# Nanobody mutations against a halobacterial nucleotidyl transferase domain protein

The starting design is a nanobody that sits over a short loop and neighboring residues of its target, a polymerase nucleotidyl transferase domain-containing protein from Halobacteria.

Target sequence: MSEKSKQGINVCISLHPDSDERVFRLEAADDIARILVDAHDSEFTIRDLVNETGYSRSTVWRAVDFLANIGIAHVRETPQRNYVKIDPEHLQKDDPILAIAQSEYREPIRAFIRRVRSTLADEPAVDDLLGILVFGSVARGEADRKSDIDIFVIIDGDRTTARRRISQVAANLEEQPFDGDRYTFEPFVETPESATRAGEKLYEIFRGGITVYGTERFHEVRKKVMASER

Starting nanobody: DVQLVESGGGLVQAGGSLRLSCAASGFTFMDRIMYWGRQAPGKGREWVSGINPTSGSIAYASSVKGRFTISRDNAKNTLYLQMNNLKPEDTALYYCARRGPYIDGRRTYYWGQGTQVTVSS

Structure prediction before any mutation:
Amino acid sequence: MSEKSKQGINVCISLHPDSDERVFRLEAADDIARILVDAHDSEFTIRDLVNETGYSRSTVWRAVDFLANIGIAHVRETPQRNYVKIDPEHLQKDDPILAIAQSEYREPIRAFIRRVRSTLADEPAVDDLLGILVFGSVARGEADRKSDIDIFVIIDGDRTTARRRISQVAANLEEQPFDGDRYTFEPFVETPESATRAGEKLYEIFRGGITVYGTERFHEVRKKVMASER
Amino acid sequence: DVQLVESGGGLVQAGGSLRLSCAASGFTFMDRIMYWGRQAPGKGREWVSGINPTSGSIAYASSVKGRFTISRDNAKNTLYLQMNNLKPEDTALYYCARRGPYIDGRRTYYWGQGTQVTVSS
Repeated sequence: MSEKSKQGINVCISLHPDSDERVFRLEAADDIARILVDAHDSEFTIRDLVNETGYSRSTVWRAVDFLANIGIAHVRETPQRNYVKIDPEHLQKDDPILAIAQSEYREPIRAFIRRVRSTLADEPAVDDLLGILVFGSVARGEADRKSDIDIFVIIDGDRTTARRRISQVAANLEEQPFDGDRYTFEPFVETPESATRAGEKLYEIFRGGITVYGTERFHEVRKKVMASER
Repeated sequence: DVQLVESGGGLVQAGGSLRLSCAASGFTFMDRIMYWGRQAPGKGREWVSGINPTSGSIAYASSVKGRFTISRDNAKNTLYLQMNNLKPEDTALYYCARRGPYIDGRRTYYWGQGTQVTVSS
């Protein structure tokens, strides 16, 4: 009899929902989960979480205990205090496209991602697609029928060739209806080197943008750009 | 084992032509993007040209565009580089290459041993 190898139960939970809907029954658990996700590389003490949320210490502790028991948070115990952080080993990433508030833009952006990935995979001048980030009015949830979908793309390779190929993808998608509507894409294409050089000019784009496709190298570029405003 | 064997290098006068060949084995050649690269004495390796499996997308370094032509014969598992109007600056060891796996988030490449091209003034 074969015993199946179990790695636990995977639960997919949107920790940045578009609405005010509650994810967990306990209000503090929702608030703490958001803090931990937003600062995923940081550890927090119980006092830090009390200061951040305004809940009582006992409420915060109960919420932390709950999040740890379901595998969302990790608690590192020391003789002086406990440190809390997000536990990525037990957290399934939500589909990042769901962070786009206006749902009509989601499928057009999915199509853009799929087409860019396949187009660049066959392009000798481009070694890799590192990341795609939506910004502007779509990222803010304020887009209307006249708004472009502003998209920032980081590639490893020849930027001029990548711009040409991605512009072709954008033009093709503009002729394709999505639920009877047509959408205009405005792609901006950089390399890690050119994005890092432009750093200060790109700070607001990265701060307000929604990453819809990412890699570790994209994250490193983002860190460098975000550090340029200190 | 991926094997790439370059040939066709030699000594040529400026303005002359050479045709390089790369015999490929140990992988499905017709499914792979292929490249030529070169390394001049005392310099790093630079990319020269690339070609996708169907020859439908081709790229050249700006320094060789209009002078060099990459091509492939999938039936013979062979990659070619036609080099015309050669300049002394083209003197280098020329390598055939294929994409390799990602290591530390960066694309690596399998390289051949290279064939020497020397362009005399």

Nothing here is measured in a lab: structures and outcomes alike are computed predictions. Numbering is sequential along each chain, with no antibody scheme.

Binder residues I33 and Y35 (CDR1) and N52 (CDR2) gather around target P124, while binder A59 rests against target A125. In CDR3, R99 hydrogen-bonds to the target backbone, and other side chains reach target D127, D128 and R217. Each candidate is made from the best design so far, called the template, and compared with it.

## 1. R107K

What happens when CDR3's R107, which only grazes target D127, becomes lysine?

The candidate is expected to be a much weaker binder, so the starting design remains the template. It cannot be placed reliably on the target. Lysine keeps the charge, so arginine's broader hydrogen-bonding group may matter, though the faint original contact does not explain the loss.

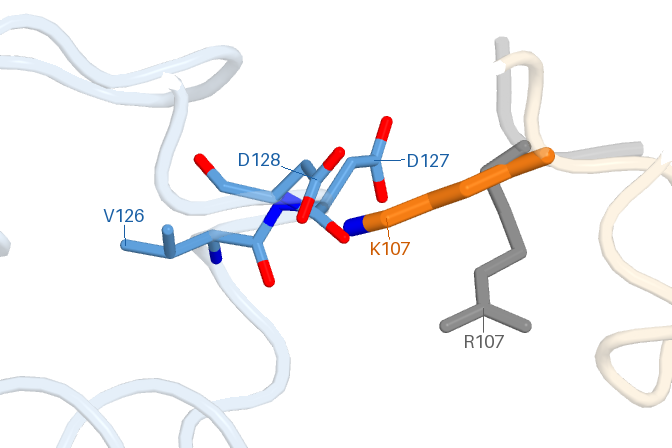
R107K overlaid on the template's pose near target V126, D127 and D128, with the old side chain gray, the new one orange and target residues blue. In every panel, a dashed line is a polar contact in that particular model; some don't hold up in repeat predictions, and the text doesn't count them.

## 2. R106Y

CDR3's R106 lies against target R217, bringing positive charges together. How does tyrosine compare?

A stronger binder is expected, and R106Y enters the template. Tyrosine still rests against R217, and the backbone of binder G105 gains a hydrogen bond to that arginine. The likely benefit is keeping contact while removing repulsion.

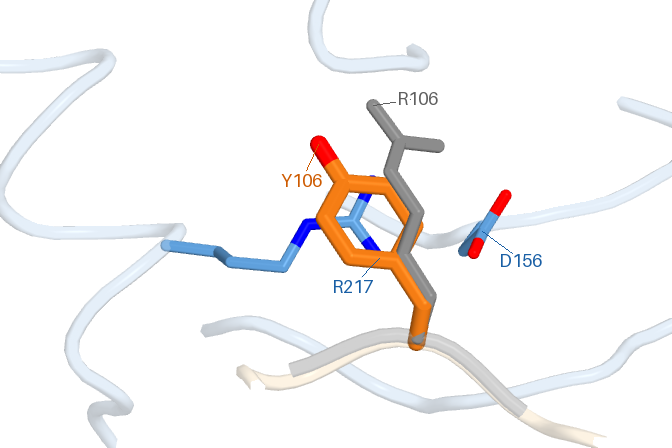
R106Y near target D156 and R217, with the old binder overlaid on the new pose.

## 3. R32Y and Y102I

CDR1's R32 has no lasting target contact, while CDR3's Y102 hydrogen-bonds to target D128 and the backbone of D127. What do R32Y and Y102I do together?

This pair is expected to give a much stronger binder, and both mutations carry forward. Y32 also lacks consistent contact, and I102 touches D128 without tyrosine's hydrogen bonds. Binder R107 now bonds to the D127 backbone, and binder R99 forms a salt bridge with D127. CDR3 may settle more favorably, but neither mutation can be credited alone.

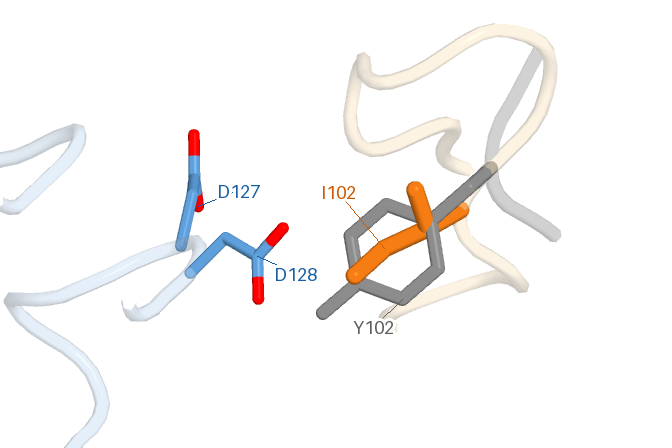
Y102I beside target D127 and D128.

## 4. S57Y

CDR2's S57 hydrogen-bonds to target E123. What if it becomes tyrosine?

The result is expected to be a stronger binder and becomes the template. Y57 gives up that bond and lies against target P124 and R165. Its ring probably gains more from covering these side chains than serine does from its polar contact.

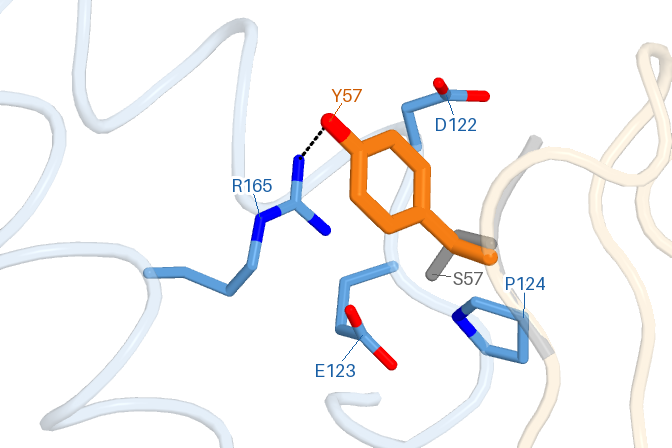
S57Y among target D122, E123, P124 and R165.

## 5. N52F and P53H

In CDR2, N52 hydrogen-bonds to target D122 and touches P124, while P53 only brushes D122. What follows from N52F with P53H?

Expect a much weaker binder, with no dependable placement. The template stays. A lost hydrogen bond, added bulk or an altered loop shape could each be responsible.

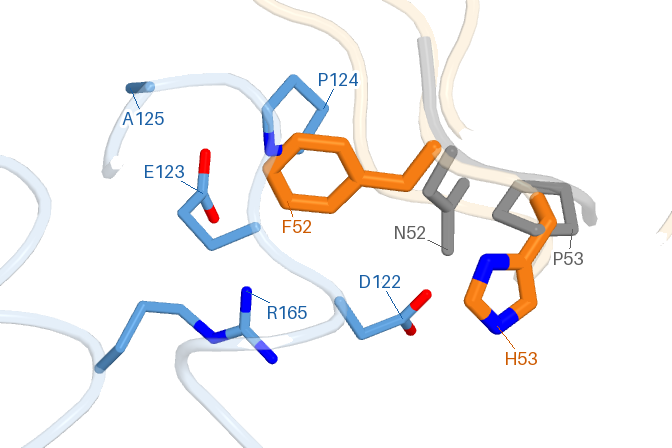
N52F and P53H overlaid on the template's pose near target D122 to A125 and R165.

## 6. I33K

CDR1's I33 sits against target D122 and P124. How does lysine fare here?

It is expected to make a much weaker binder and is dropped. The binding arrangement becomes uncertain. Although D122 is acidic, the neighboring proline ring probably favors a nonpolar partner.

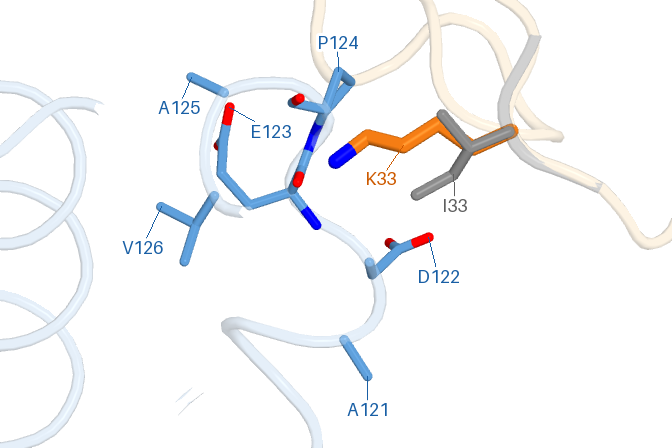
I33K overlaid on the template's pose along target A121 to V126.

## 7. I51L

CDR2's I51 makes only marginal contact with target P124. Does switching to its isomer, leucine, matter?

Yes: the candidate is expected to be a much weaker binder and is set aside. No trustworthy complex emerges. Contacts do not explain this, though isoleucine's branching may support the shape of CDR2.

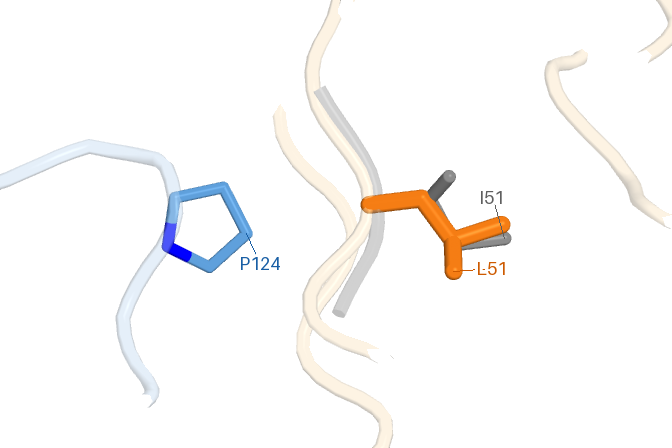
I51L overlaid on the template's pose near target P124.

## 8. Y106V

CDR3's Y106 leans against target R217. What does the smaller valine do?

A much weaker binder is expected, so tyrosine stays. V106 holds no consistent target contact, and the nanobody shifts. Since valine is also uncharged, removing repulsion seems insufficient without the reach to meet R217.

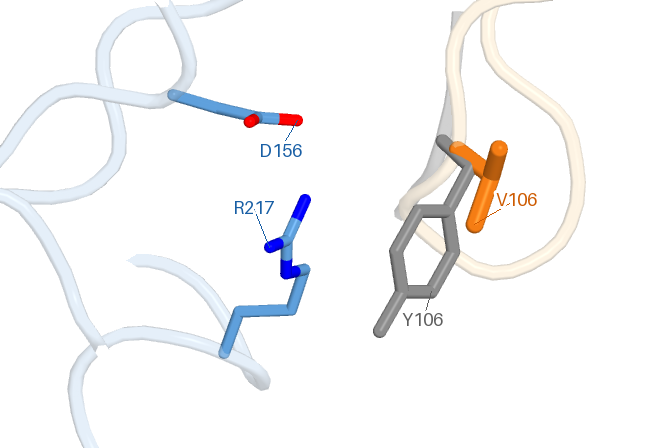
Y106V near target D156 and R217.

## 9. G105D

CDR3's G105 hydrogen-bonds through its backbone to target R217. What changes with aspartate?

This candidate is expected to be a weaker binder, and the template keeps glycine. D105 retains the bond and touches R217, but also approaches target E216. Repulsion between the acids probably outweighs the added contact.

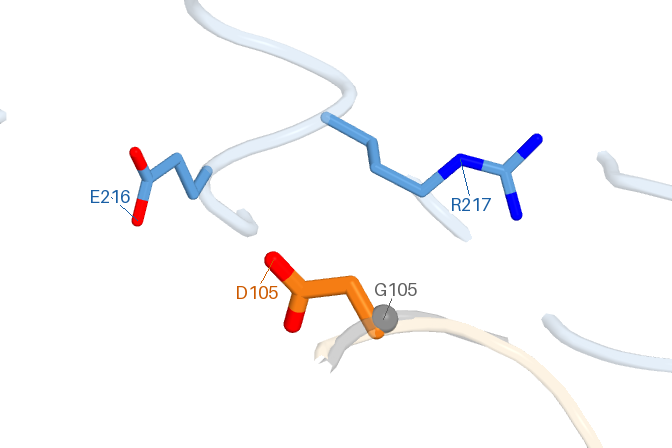
G105D beside target E216 and R217.

## 10. G50L

CDR2's G50 scarcely meets target P124. What if leucine takes its place?

The expected result is a much weaker binder that cannot be positioned with confidence, so glycine stays. There may be too little room beside P124 for a large side chain.

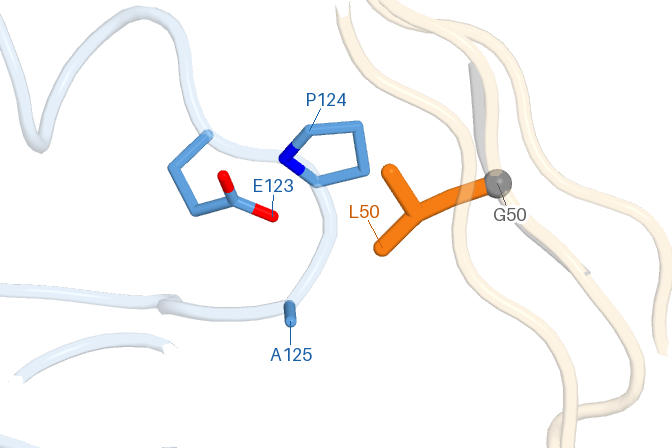
G50L overlaid on the template's pose near target E123, P124 and A125.

## 11. G50M

How does flexible, unbranched methionine fare in place of the same glycine, at the fringe of target P124?

It too is expected to be a much weaker binder, lacks a reliable placement and is discarded. The agreement with leucine suggests that bulk itself is the problem.

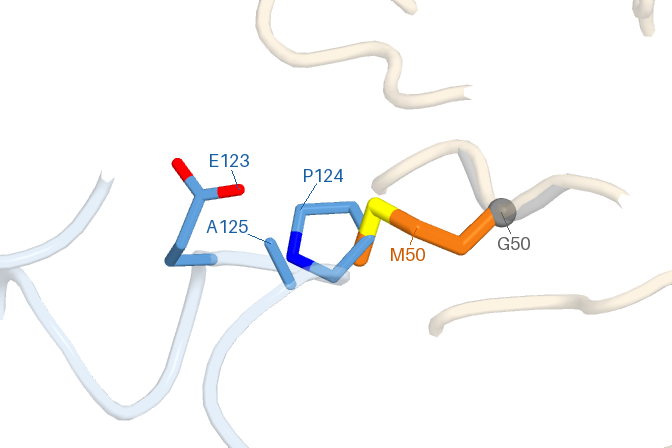
G50M overlaid on the template's pose near target E123, P124 and A125.

## 12. Y57Q

CDR2's Y57 covers target P124 and R165. How does glutamine compare?

The template keeps tyrosine, because this variant is expected to be a weaker binder. Q57 touches both residues and adds a hydrogen bond to R165, which apparently cannot make up for the ring's broad surface.

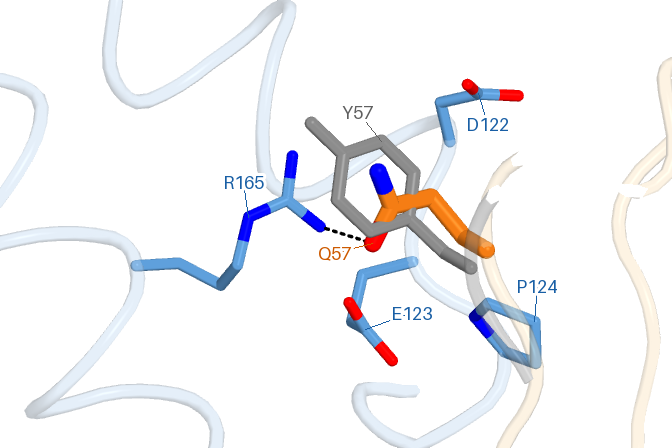
Y57Q among target D122, E123, P124 and R165.

## 13. Y57R

And if arginine replaces binder Y57 against target P124 and R165?

Here a much weaker binder is expected, and the template is unchanged. R57 keeps both contacts but places a positive charge near R165. That repulsion may explain why it costs more than glutamine.

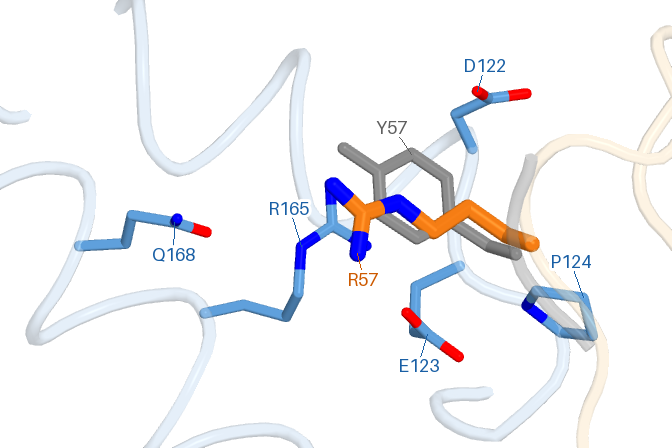
Y57R among target D122, E123, P124, R165 and Q168.

## 14. N52R

Binder N52 nestles against target D122 and P124, hydrogen-bonding to the aspartate. What does arginine bring?

The candidate is expected to be a much weaker binder and is not kept. Its position on the target is unresolved. Despite a charge that complements D122, arginine is probably too long for this spot.

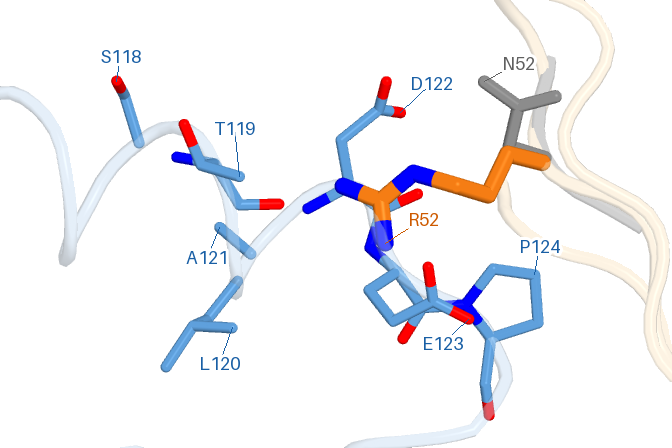
N52R overlaid on the template's pose along target S118 to P124.

## 15. Y57G and R99V

Binder Y57 contacts target P124 and R165, while CDR3's R99 hydrogen-bonds to the backbone of target A121, E123 and V126. What happens with Y57G and R99V together?

They are expected to yield a much weaker binder, and neither is retained. No convincing arrangement is predicted. Losing the ring and the backbone bonds could both hurt, but their shares cannot be separated.

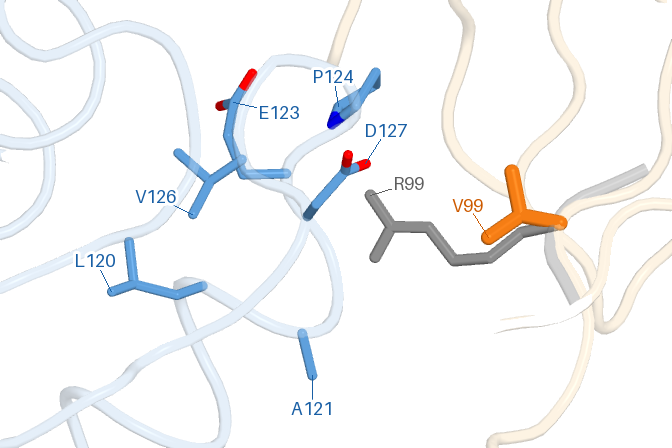
R99V overlaid on the template's pose near target L120, A121, E123, P124, V126 and D127.

## The best-ranked design

Candidate 4 ranks highest. It carries R32Y, S57Y, Y102I and R106Y and is expected to be a much stronger binder than the start, with a confidently predicted interface.

Its sequence: DVQLVESGGGLVQAGGSLRLSCAASGFTFMDYIMYWGRQAPGKGREWVSGINPTSGYIAYASSVKGRFTISRDNAKNTLYLQMNNLKPEDTALYYCARRGPIIDGYRTYYWGQGTQVTVSS

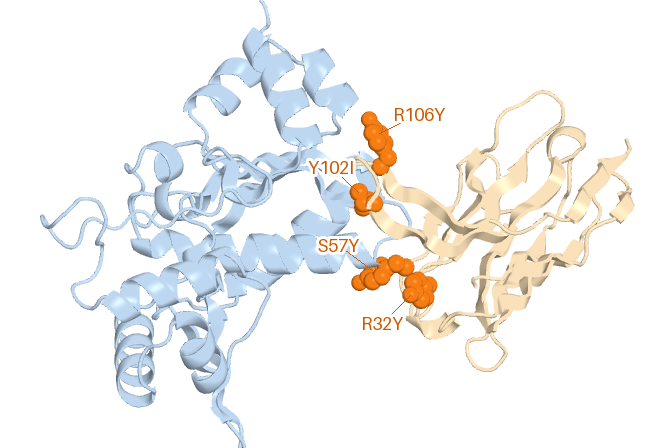
The whole final complex, with the target pale blue, the binder pale orange and side chains that differ from the start as orange spheres.

## What this target wants from a binder

The predictions favor a close fit around target P124, built from the binder's nonpolar I33, hydrogen-bonding Y35, compact polar N52 and aromatic Y57, which also meets target R165. Nearby, they favor keeping binder G50 and I51.

In CDR3, the favored design uses R99 to hold the target backbone, R107 and Y109 to hydrogen-bond with target D127, and I102 to touch target D128, although I102 is tested only alongside Y32. Target R217 is best matched by a large, uncharged side chain at binder position 106 and a backbone bond from G105.

The predictions disfavor like charges facing target R165, E216 or R217, bulk at binder positions 50 and 52, and lysine at 33. Even conservative mutations such as I51L and R107K can carry a large predicted cost.